# Redesigning an antibody Fv against a DUF2283 protein

The target is a bacterial DUF2283 domain-containing protein.

Target sequence: MNEITLTIHADEGHGWLYITNEQMVEYGLSKDDFSKFSYYDDEGVYAEEDVDASKVIDAVTNKGISIAFEEIAVEGLSPIRELKRTGS

Starting Fv, with each chain numbered sequentially: VH: QVQLVQSGAEVRKPGASVTVSCKTSGYNITYYPTVWVRQAPGQGLEWMGVIFADGGDTYFAQKFKGRVTLTRDTSTSTVFMELSSLRSDDTAIYYCARPLRKYLKFLKSISLGFWGQGTLVTVSS VL: DIVMTQSPLSLPVTPGEAASISCRSSQSVRVYYGTNFLDWYLQKPGQSPQLLIYLASKRATGVPHRFSGSGSGTEFTLKISRVEAEDVGVYYCMQSFGPPTFGQGTKVEIK

Predicted complex (target, then binder):
Amino acid sequence: MNEITLTIHADEGHGWLYITNEQMVEYGLSKDDFSKFSYYDDEGVYAEEDVDASKVIDAVTNKGISIAFEEIAVEGLSPIRELKRTGS
Amino acid sequence: QVQLVQSGAEVRKPGASVTVSCKTSGYNITYYPTVWVRQAPGQGLEWMGVIFADGGDTYFAQKFKGRVTLTRDTSTSTVFMELSSLRSDDTAIYYCARPLRKYLKFLKSISLGFWGQGTLVTVSS
Amino acid sequence: DIVMTQSPLSLPVTPGEAASISCRSSQSVRVYYGTNFLDWYLQKPGQSPQLLIYLASKRATGVPHRFSGSGSGTEFTLKISRVEAEDVGVYYCMQSFGPPTFGQGTKVEIK
Repeated sequence: MNEITLTIHADEGHGWLYITNEQMVEYGLSKDDFSKFSYYDDEGVYAEEDVDASKVIDAVTNKGISIAFEEIAVEGLSPIRELKRTGS
Repeated sequence: QVQLVQSGAEVRKPGASVTVSCKTSGYNITYYPTVWVRQAPGQGLEWMGVIFADGGDTYFAQKFKGRVTLTRDTSTSTVFMELSSLRSDDTAIYYCARPLRKYLKFLKSISLGFWGQGTLVTVSS
Repeated sequence: DIVMTQSPLSLPVTPGEAASISCRSSQSVRVYYGTNFLDWYLQKPGQSPQLLIYLASKRATGVPHRFSGSGSGTEFTLKISRVEAEDVGVYYCMQSFGPPTFGQGTKVEIK
């Protein structure tokens, strides 16, 4: 059984699960699958914890792959909130 | 620094109520749940309940339902645990604790990384 | 409720020797994406509990590498590779897959 590591990004108000563009292709996702609550950069999507993170988890686990999580947390508000949103 | 500082020891008679406070610092109690655990003399740890960060919803172990109330005052960063209808077997050290990470809907584990110092509550006639 | 059963309940050790503590759950504590909601705590004499291992195998900040956790599903093990005098206390496993529950505790003491 294969396992991948995904990074959780959190600030005082919210959390996001990061998936790379390469991983999205591998697991059958695109930016269009994510709501207006998620953000993206040149390398991937920060999937919002309430609406979008489950889409990432489901896509990965539907391929029989387990997930290990690592967390990066910041005080105050994350720079992620300054990125462009998905879902537009 | 994350700290949880609890109120001092209490003595009560059976049938009374007690409130234990847990004053926090170094974080915002609206972003992390607060868990309550107790330990009777010479016994193991017993989970009592939790007040969740989002909305302040509560959940209690079945043994304590109807007797435990958890509340909070965000302006003073303080959580309160009230136990009513006290019995002699409620004599215990009561701990408040906080998980390592912010509560996330897709990762709901509660790994208690930060603990208060404990509050002895003695119930005797 | 998920019942957590520890073995042994008492573990006298010689300093420098390895120690192993078992924890068994009455049902799986592994979520569908593979994570095990199983923690280990140490309560040293006269102190509050402290987190040692979380999510079955991750060491909490400041925990020495002589402590390791392993297992999945219903069976978990805490190992101490070389017991030191400061490791004396009661060790508890706890699951948070369902409403949290603790094992009975394993008292580790120097013999």

All structures here are predicted, and the binding outcomes are computed from them rather than measured.

## Heavy-chain Y31R/K102H/L104Y

Q: What does heavy-chain Y31R/K102H/L104Y do across CDR-H1 and CDR-H3?

A: Predicted binding is improved, making this the best design so far. Heavy-chain R31 keeps the tyrosine's packing on target E12 and G13, lies against H14, hydrogen-bonds to its backbone and forms a salt bridge with E49. Heavy-chain K102 previously engaged H14 and E49, whereas H102 only grazes the target. Heavy-chain Y104 retains the leucine's packing on target I8 and E49 and adds a hydrogen bond to E71.

These gains may outweigh the salt bridges lost from heavy-chain R101 to target E71 and from heavy-chain K105 to target D50, though no single swap can be credited.

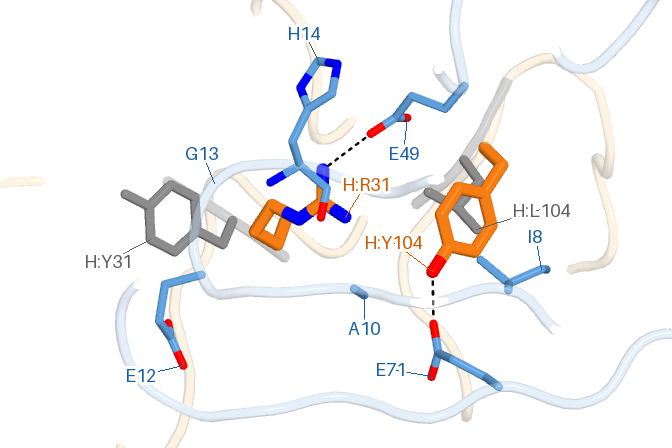
Heavy-chain Y31R/L104Y near target I8, H14, E49 and E71, with old side chains gray, new ones orange and target residues blue. In every panel, a dashed line is a polar contact in that particular model; a bond that most other predictions lack is treated as absent in the text.

## Heavy-chain R31M/H102R/Y104N

Q: How does heavy-chain R31M/H102R/Y104N fare at those same positions?

A: It comes out far behind in the prediction, with no reliable bound structure. Methionine cannot reproduce heavy-chain R31's salt bridge to target E49, and asparagine is probably too short to span target I8 and E71 as heavy-chain Y104 does.

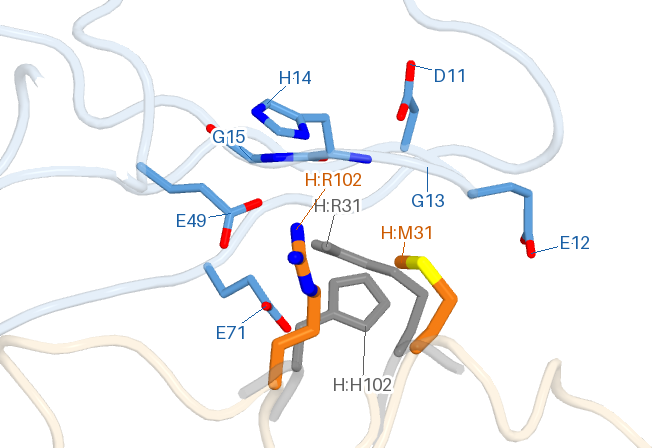
Heavy-chain R31M/H102R overlaid on the earlier pose, near target E12, H14 and E49.

## Heavy-chain F106Y/L107V, light-chain Y33S

Q: What follows from heavy-chain F106Y/L107V in CDR-H3 with light-chain Y33S in CDR-L1?

A: A large predicted loss follows, and the Fv's placement becomes uncertain. Before the swaps, heavy-chain F106 nestles among target I8, E49, A53, I57 and F69, while heavy-chain L107 rests on F69. Light-chain Y33 covers target I57, I67 and F69. Adding a hydroxyl and shrinking the other side chains plausibly suits this mostly hydrophobic patch poorly.

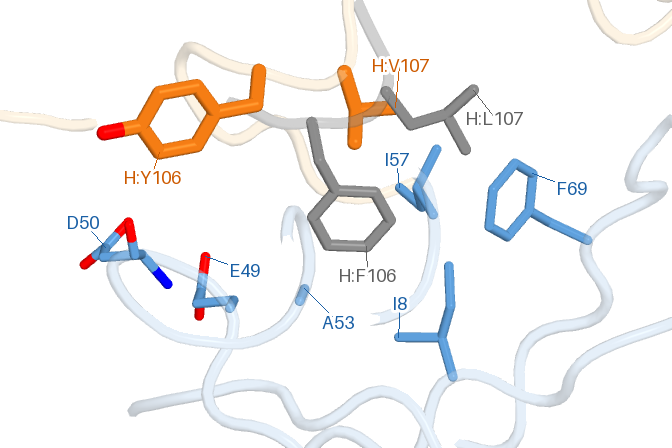
Heavy-chain F106Y/L107V overlaid on the earlier pose, near target I8, A53, I57 and F69.

## Heavy-chain H102R/Y104F

Q: What is the effect of heavy-chain H102R/Y104F in CDR-H3?

A: The predicted effect is negative. Heavy-chain F104 preserves the ring's packing but lacks the hydroxyl that bonds to target E71. Heavy-chain R102, like the histidine, makes only glancing contact, now around target G13 and H14, from which heavy-chain R31 disengages. Either the missing hydrogen bond or crowding between the arginines could be responsible.

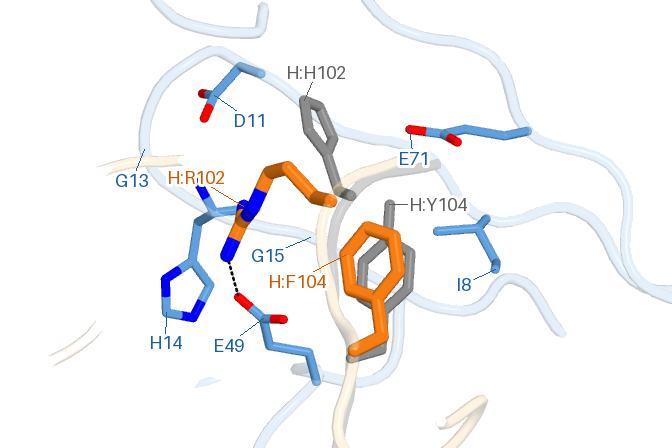
Heavy-chain H102R/Y104F with target I8, G13, H14, E49 and E71.

## Light-chain K58R

Q: What does light-chain K58R change in CDR-L2?

A: Predicted binding is essentially unchanged. Lysine and arginine each form a salt bridge with target E70, so either positive side chain appears to serve. The best design so far keeps its lysine.

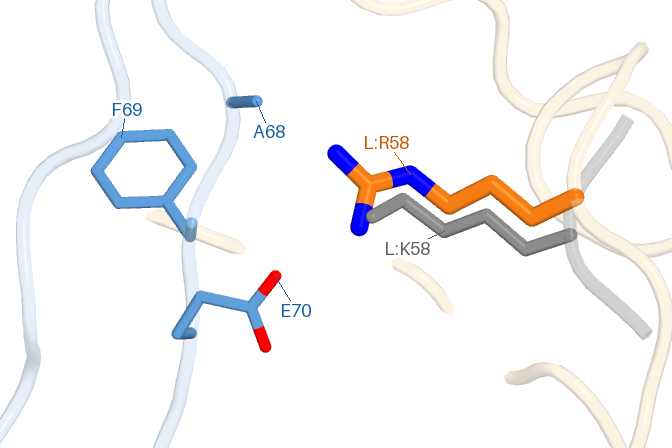
Light-chain K58R beside target A68, F69 and E70.

## Heavy-chain N28K/R101W/Y104W

Q: Where does heavy-chain N28K/R101W/Y104W land?

A: It lands far behind in the prediction, without a dependable pose. Heavy-chain N28, in CDR-H1, only brushes target E12. Heavy-chain R101 and Y104, however, hydrogen-bond to the target's F69 backbone and E71, respectively. Bulky tryptophans may not fit along that strand, though neither is tested alone.

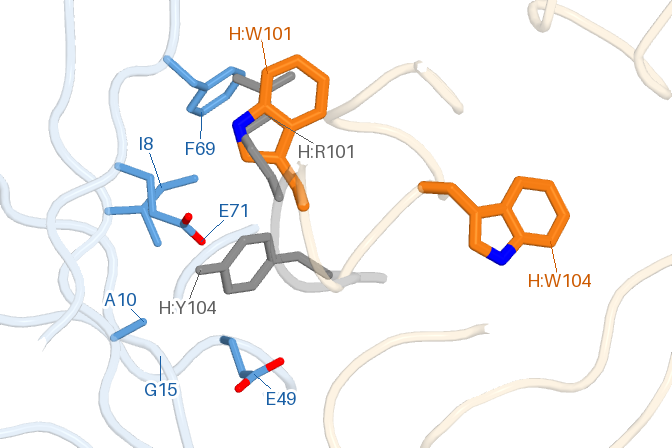
Heavy-chain R101W/Y104W overlaid on the earlier pose, near target I8, E49, F69 and E71.

## Heavy-chain R31K/F106Y, light-chain Y33V/K58N

Q: What happens when heavy-chain R31K/F106Y joins light-chain Y33V/K58N?

A: The combination is predicted to be severely damaging, and no clear binding mode emerges. Light-chain N58 lacks the charge to pair with target E70, and heavy-chain K31 may not match arginine's bonding around target H14. The other swaps alter the rings lying on target I57 and F69, so several causes are possible.

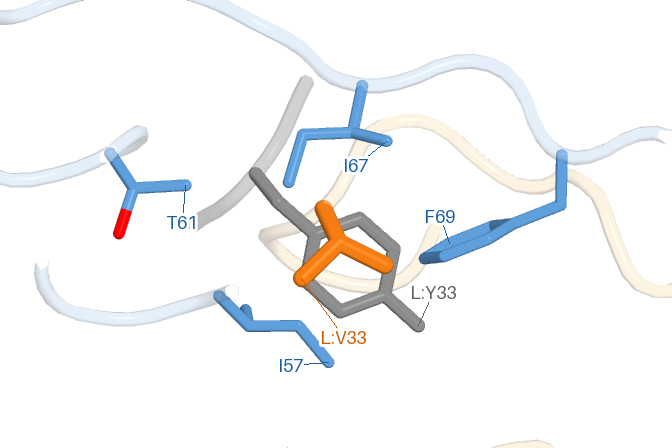
Light-chain Y33V with target I57, T61, I67 and F69.

## Heavy-chain R31G/L107V

Q: How do the smaller residues of heavy-chain R31G/L107V perform?

A: Predicted binding is sharply reduced, leaving the new contacts unknown. Glycine removes the side chain that reaches target E49 and may loosen CDR-H1. Valine is shorter than leucine and could fall short of target F69.

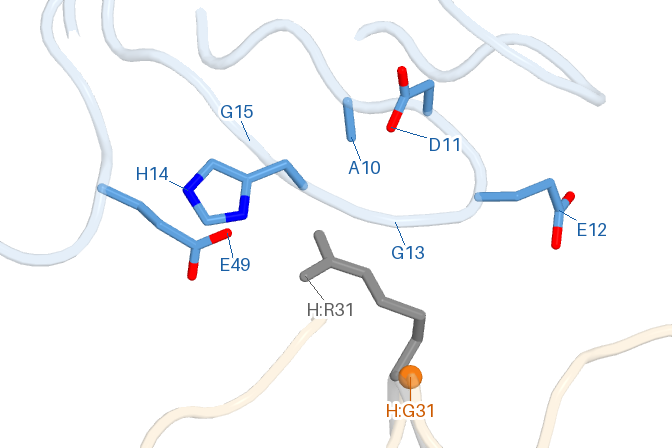
Heavy-chain R31G overlaid on the earlier pose, near target E12, G13, H14 and E49.

## Heavy-chain R31E/R101Y, light-chain Y33G

Q: What about heavy-chain R31E/R101Y together with light-chain Y33G?

A: The predicted effect is strongly negative, and the complex cannot be modelled with confidence. Heavy-chain E31 would put a negative charge near target E12 and E49, probably causing repulsion. The variant also gives up an arginine beside target E71 and the light-chain ring covering target I57 and F69.

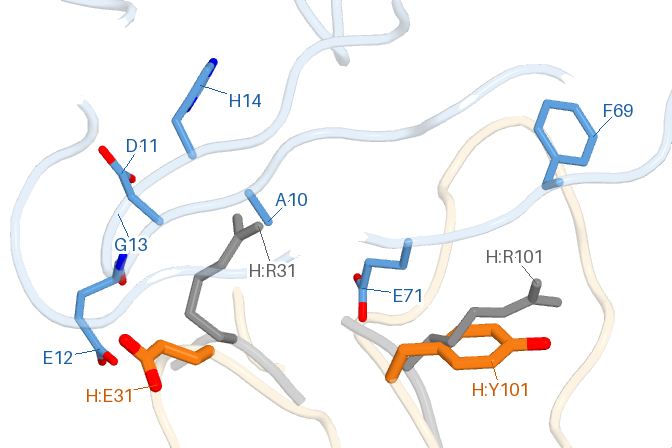
Heavy-chain R31E/R101Y overlaid on the earlier pose, near target D11, E12, F69 and E71.

## Light-chain Y33L

Q: What does light-chain Y33L do by itself?

A: It brings a large predicted loss, with no trustworthy pose. The tyrosine lies on target I57, I67 and F69, and its backbone hydrogen-bonds to that of I67. In this particular setting, leucine may be unable to hold that arrangement despite being hydrophobic.

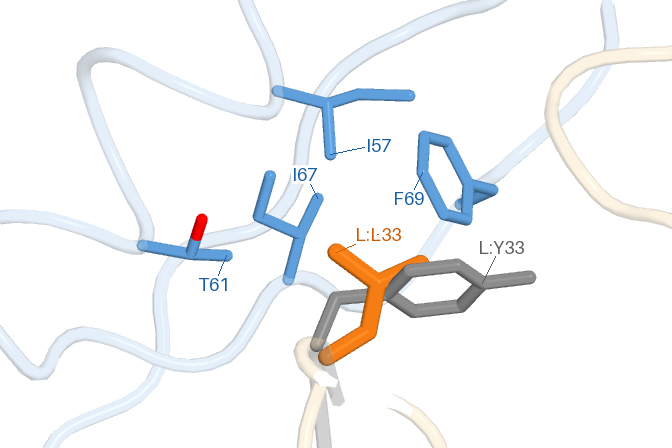
Light-chain Y33L with target I57, T61, I67 and F69.

## Heavy-chain Y104R/K105N, light-chain Y32L

Q: How does heavy-chain Y104R/K105N with light-chain Y32L compare?

A: Predicted binding is greatly reduced, and the docking is unresolved. Heavy-chain K105 only skims target D50, so the lost rings seem likelier causes. Heavy-chain Y104 sits against target I8, E49 and E71, while light-chain Y32 in CDR-L1 leans on the target helix at I57 and T61.

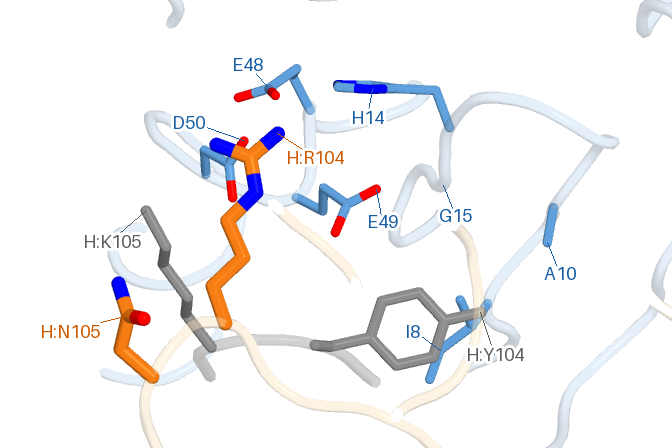
Heavy-chain Y104R/K105N overlaid on the earlier pose, near target I8, E49 and D50.

## Heavy-chain R101M

Q: What does heavy-chain R101M do in CDR-H3?

A: It brings a large predicted gain and becomes the best design so far. Methionine keeps the packing on target E71 but drops arginine's hydrogen bond to the F69 backbone. Heavy-chain R31 also loses its hold on target H14 and its salt bridge with E49.

The contacts alone do not explain the gain. One possibility is that a slim, uncharged chain is easier to bury here than arginine.

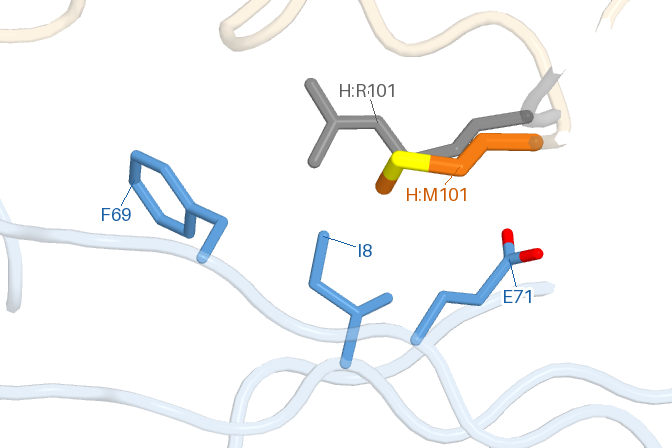
Heavy-chain R101M beside target I8, F69 and E71.

## Heavy-chain L100N, light-chain K58R

Q: What results from pairing heavy-chain L100N in CDR-H3 with light-chain K58R?

A: The pair comes out ahead in the prediction, and both swaps carry forward. Heavy-chain position 100 just grazes target E71 either way. Light-chain R58 forms a salt bridge with target E70, which the lysine now hardly reaches, and light-chain Y32 gains a hydrogen bond to target D58. These contacts may help, but K58R alone is predicted to be neutral in the earlier setting, so the credit stays with the pair.

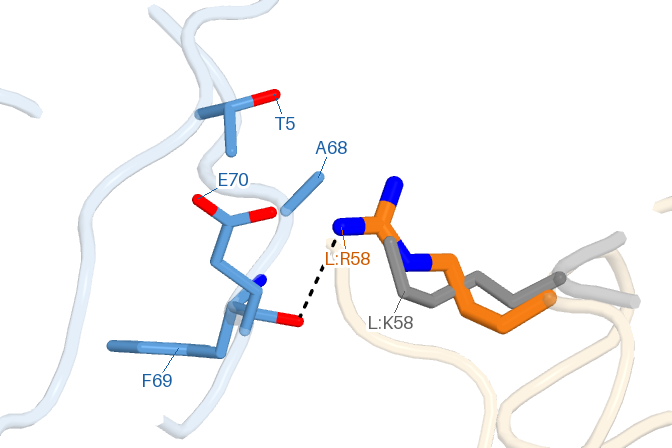
Light-chain K58R with target T5, A68, F69 and E70.

## Heavy-chain F52K, light-chain R30Q/Y33L/F37L

Q: How does heavy-chain F52K in CDR-H2 fare with light-chain R30Q/Y33L/F37L in CDR-L1?

A: The set is predicted to be advantageous and gives the best design so far. Light-chain L33 settles on target M1, T61 and G64, replacing tyrosine's packing on I57 and F69 and its backbone bond to I67. Light-chain Q30 loses arginine's hydrogen bond to target S66, and light-chain Y32 releases target D58 and T61. Heavy-chain position 52 and light-chain position 37 make no consistent target contact before or after.

Given the earlier predicted loss from Y33L alone, the accompanying or intervening swaps may let the loop sit differently. The contacts do not reveal which matter.

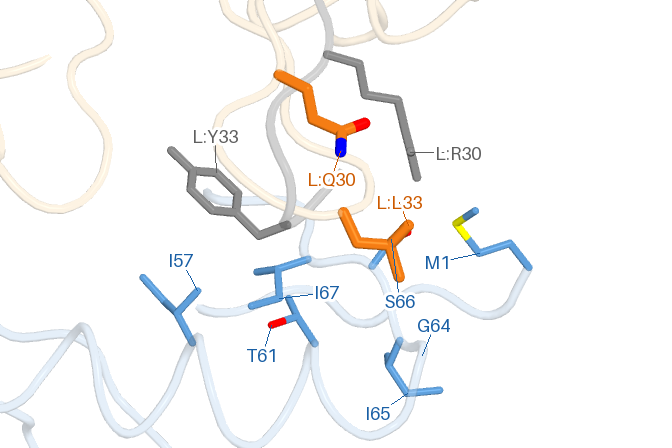
Light-chain R30Q/Y33L with target M1, I57, T61, G64, S66 and I67.

## Heavy-chain M101R/H102R/Y104L, light-chain R58K

Q: What is the effect of heavy-chain M101R/H102R/Y104L with light-chain R58K?

A: The variant falls far behind in the prediction. Salt bridges form from heavy-chain R101 and R102 to target E71 and E49, respectively, and from light-chain K58 to target E70. However, the packing and hydrogen bonds that heavy-chain H102 and Y104 now make with target E71 disappear, and heavy-chain F106 leaves target F69. Extra charge pairs apparently cannot replace that fit.

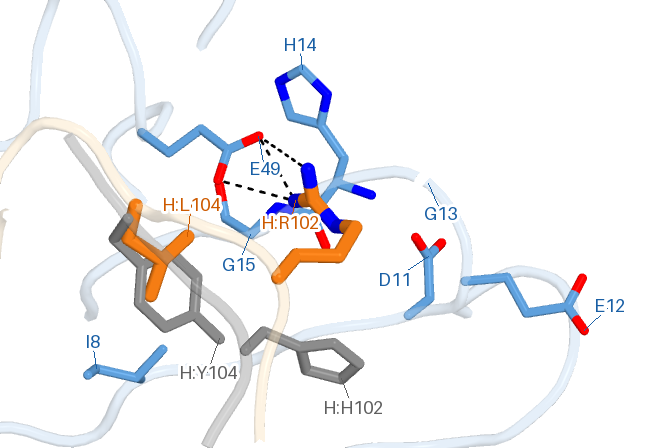
Heavy-chain H102R/Y104L with target I8, H14 and E49.

## The resulting design

The overall best carries heavy-chain Y31R/F52K/L100N/R101M/K102H/L104Y and light-chain R30Q/Y33L/F37L/K58R. Its predicted binding is greatly improved over the start, with a confidently modelled interface.

Final sequence: VH: QVQLVQSGAEVRKPGASVTVSCKTSGYNITRYPTVWVRQAPGQGLEWMGVIKADGGDTYFAQKFKGRVTLTRDTSTSTVFMELSSLRSDDTAIYYCARPNMHYYKFLKSISLGFWGQGTLVTVSS VL: DIVMTQSPLSLPVTPGEAASISCRSSQSVQVYLGTNLLDWYLQKPGQSPQLLIYLASRRATGVPHRFSGSGSGTEFTLKISRVEAEDVGVYYCMQSFGPPTFGQGTKVEIK

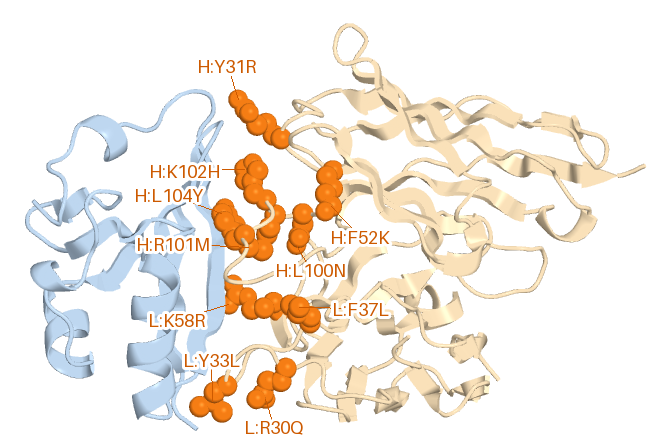
The whole final complex, with the target pale blue, the binder pale orange and side chains that differ from the start as orange spheres.

## What this target wants from a binder

The predictions favor hydrophobic cover for target I8, A53, I57 and F69, supplied by heavy-chain F106 and L107 and light-chain Y32. Around target E71, they favor an uncharged methionine at heavy-chain 101, the only swap with an isolated predicted gain, beside the hydrogen-bonding rings of heavy-chain H102 and Y104. Arginine at heavy-chain 31 appears to suit the target's E12 loop. Light-chain 33 depends on context: tyrosine is favored early, while leucine is accommodated alongside later swaps.

The predictions argue against combinations that shrink these side chains or add a hydroxyl at heavy-chain 106, put tryptophans at heavy-chain 101 and 104, or place arginine at heavy-chain 102. Although the site is acidic, they favor close packing and hydrogen bonds over simply adding salt bridges.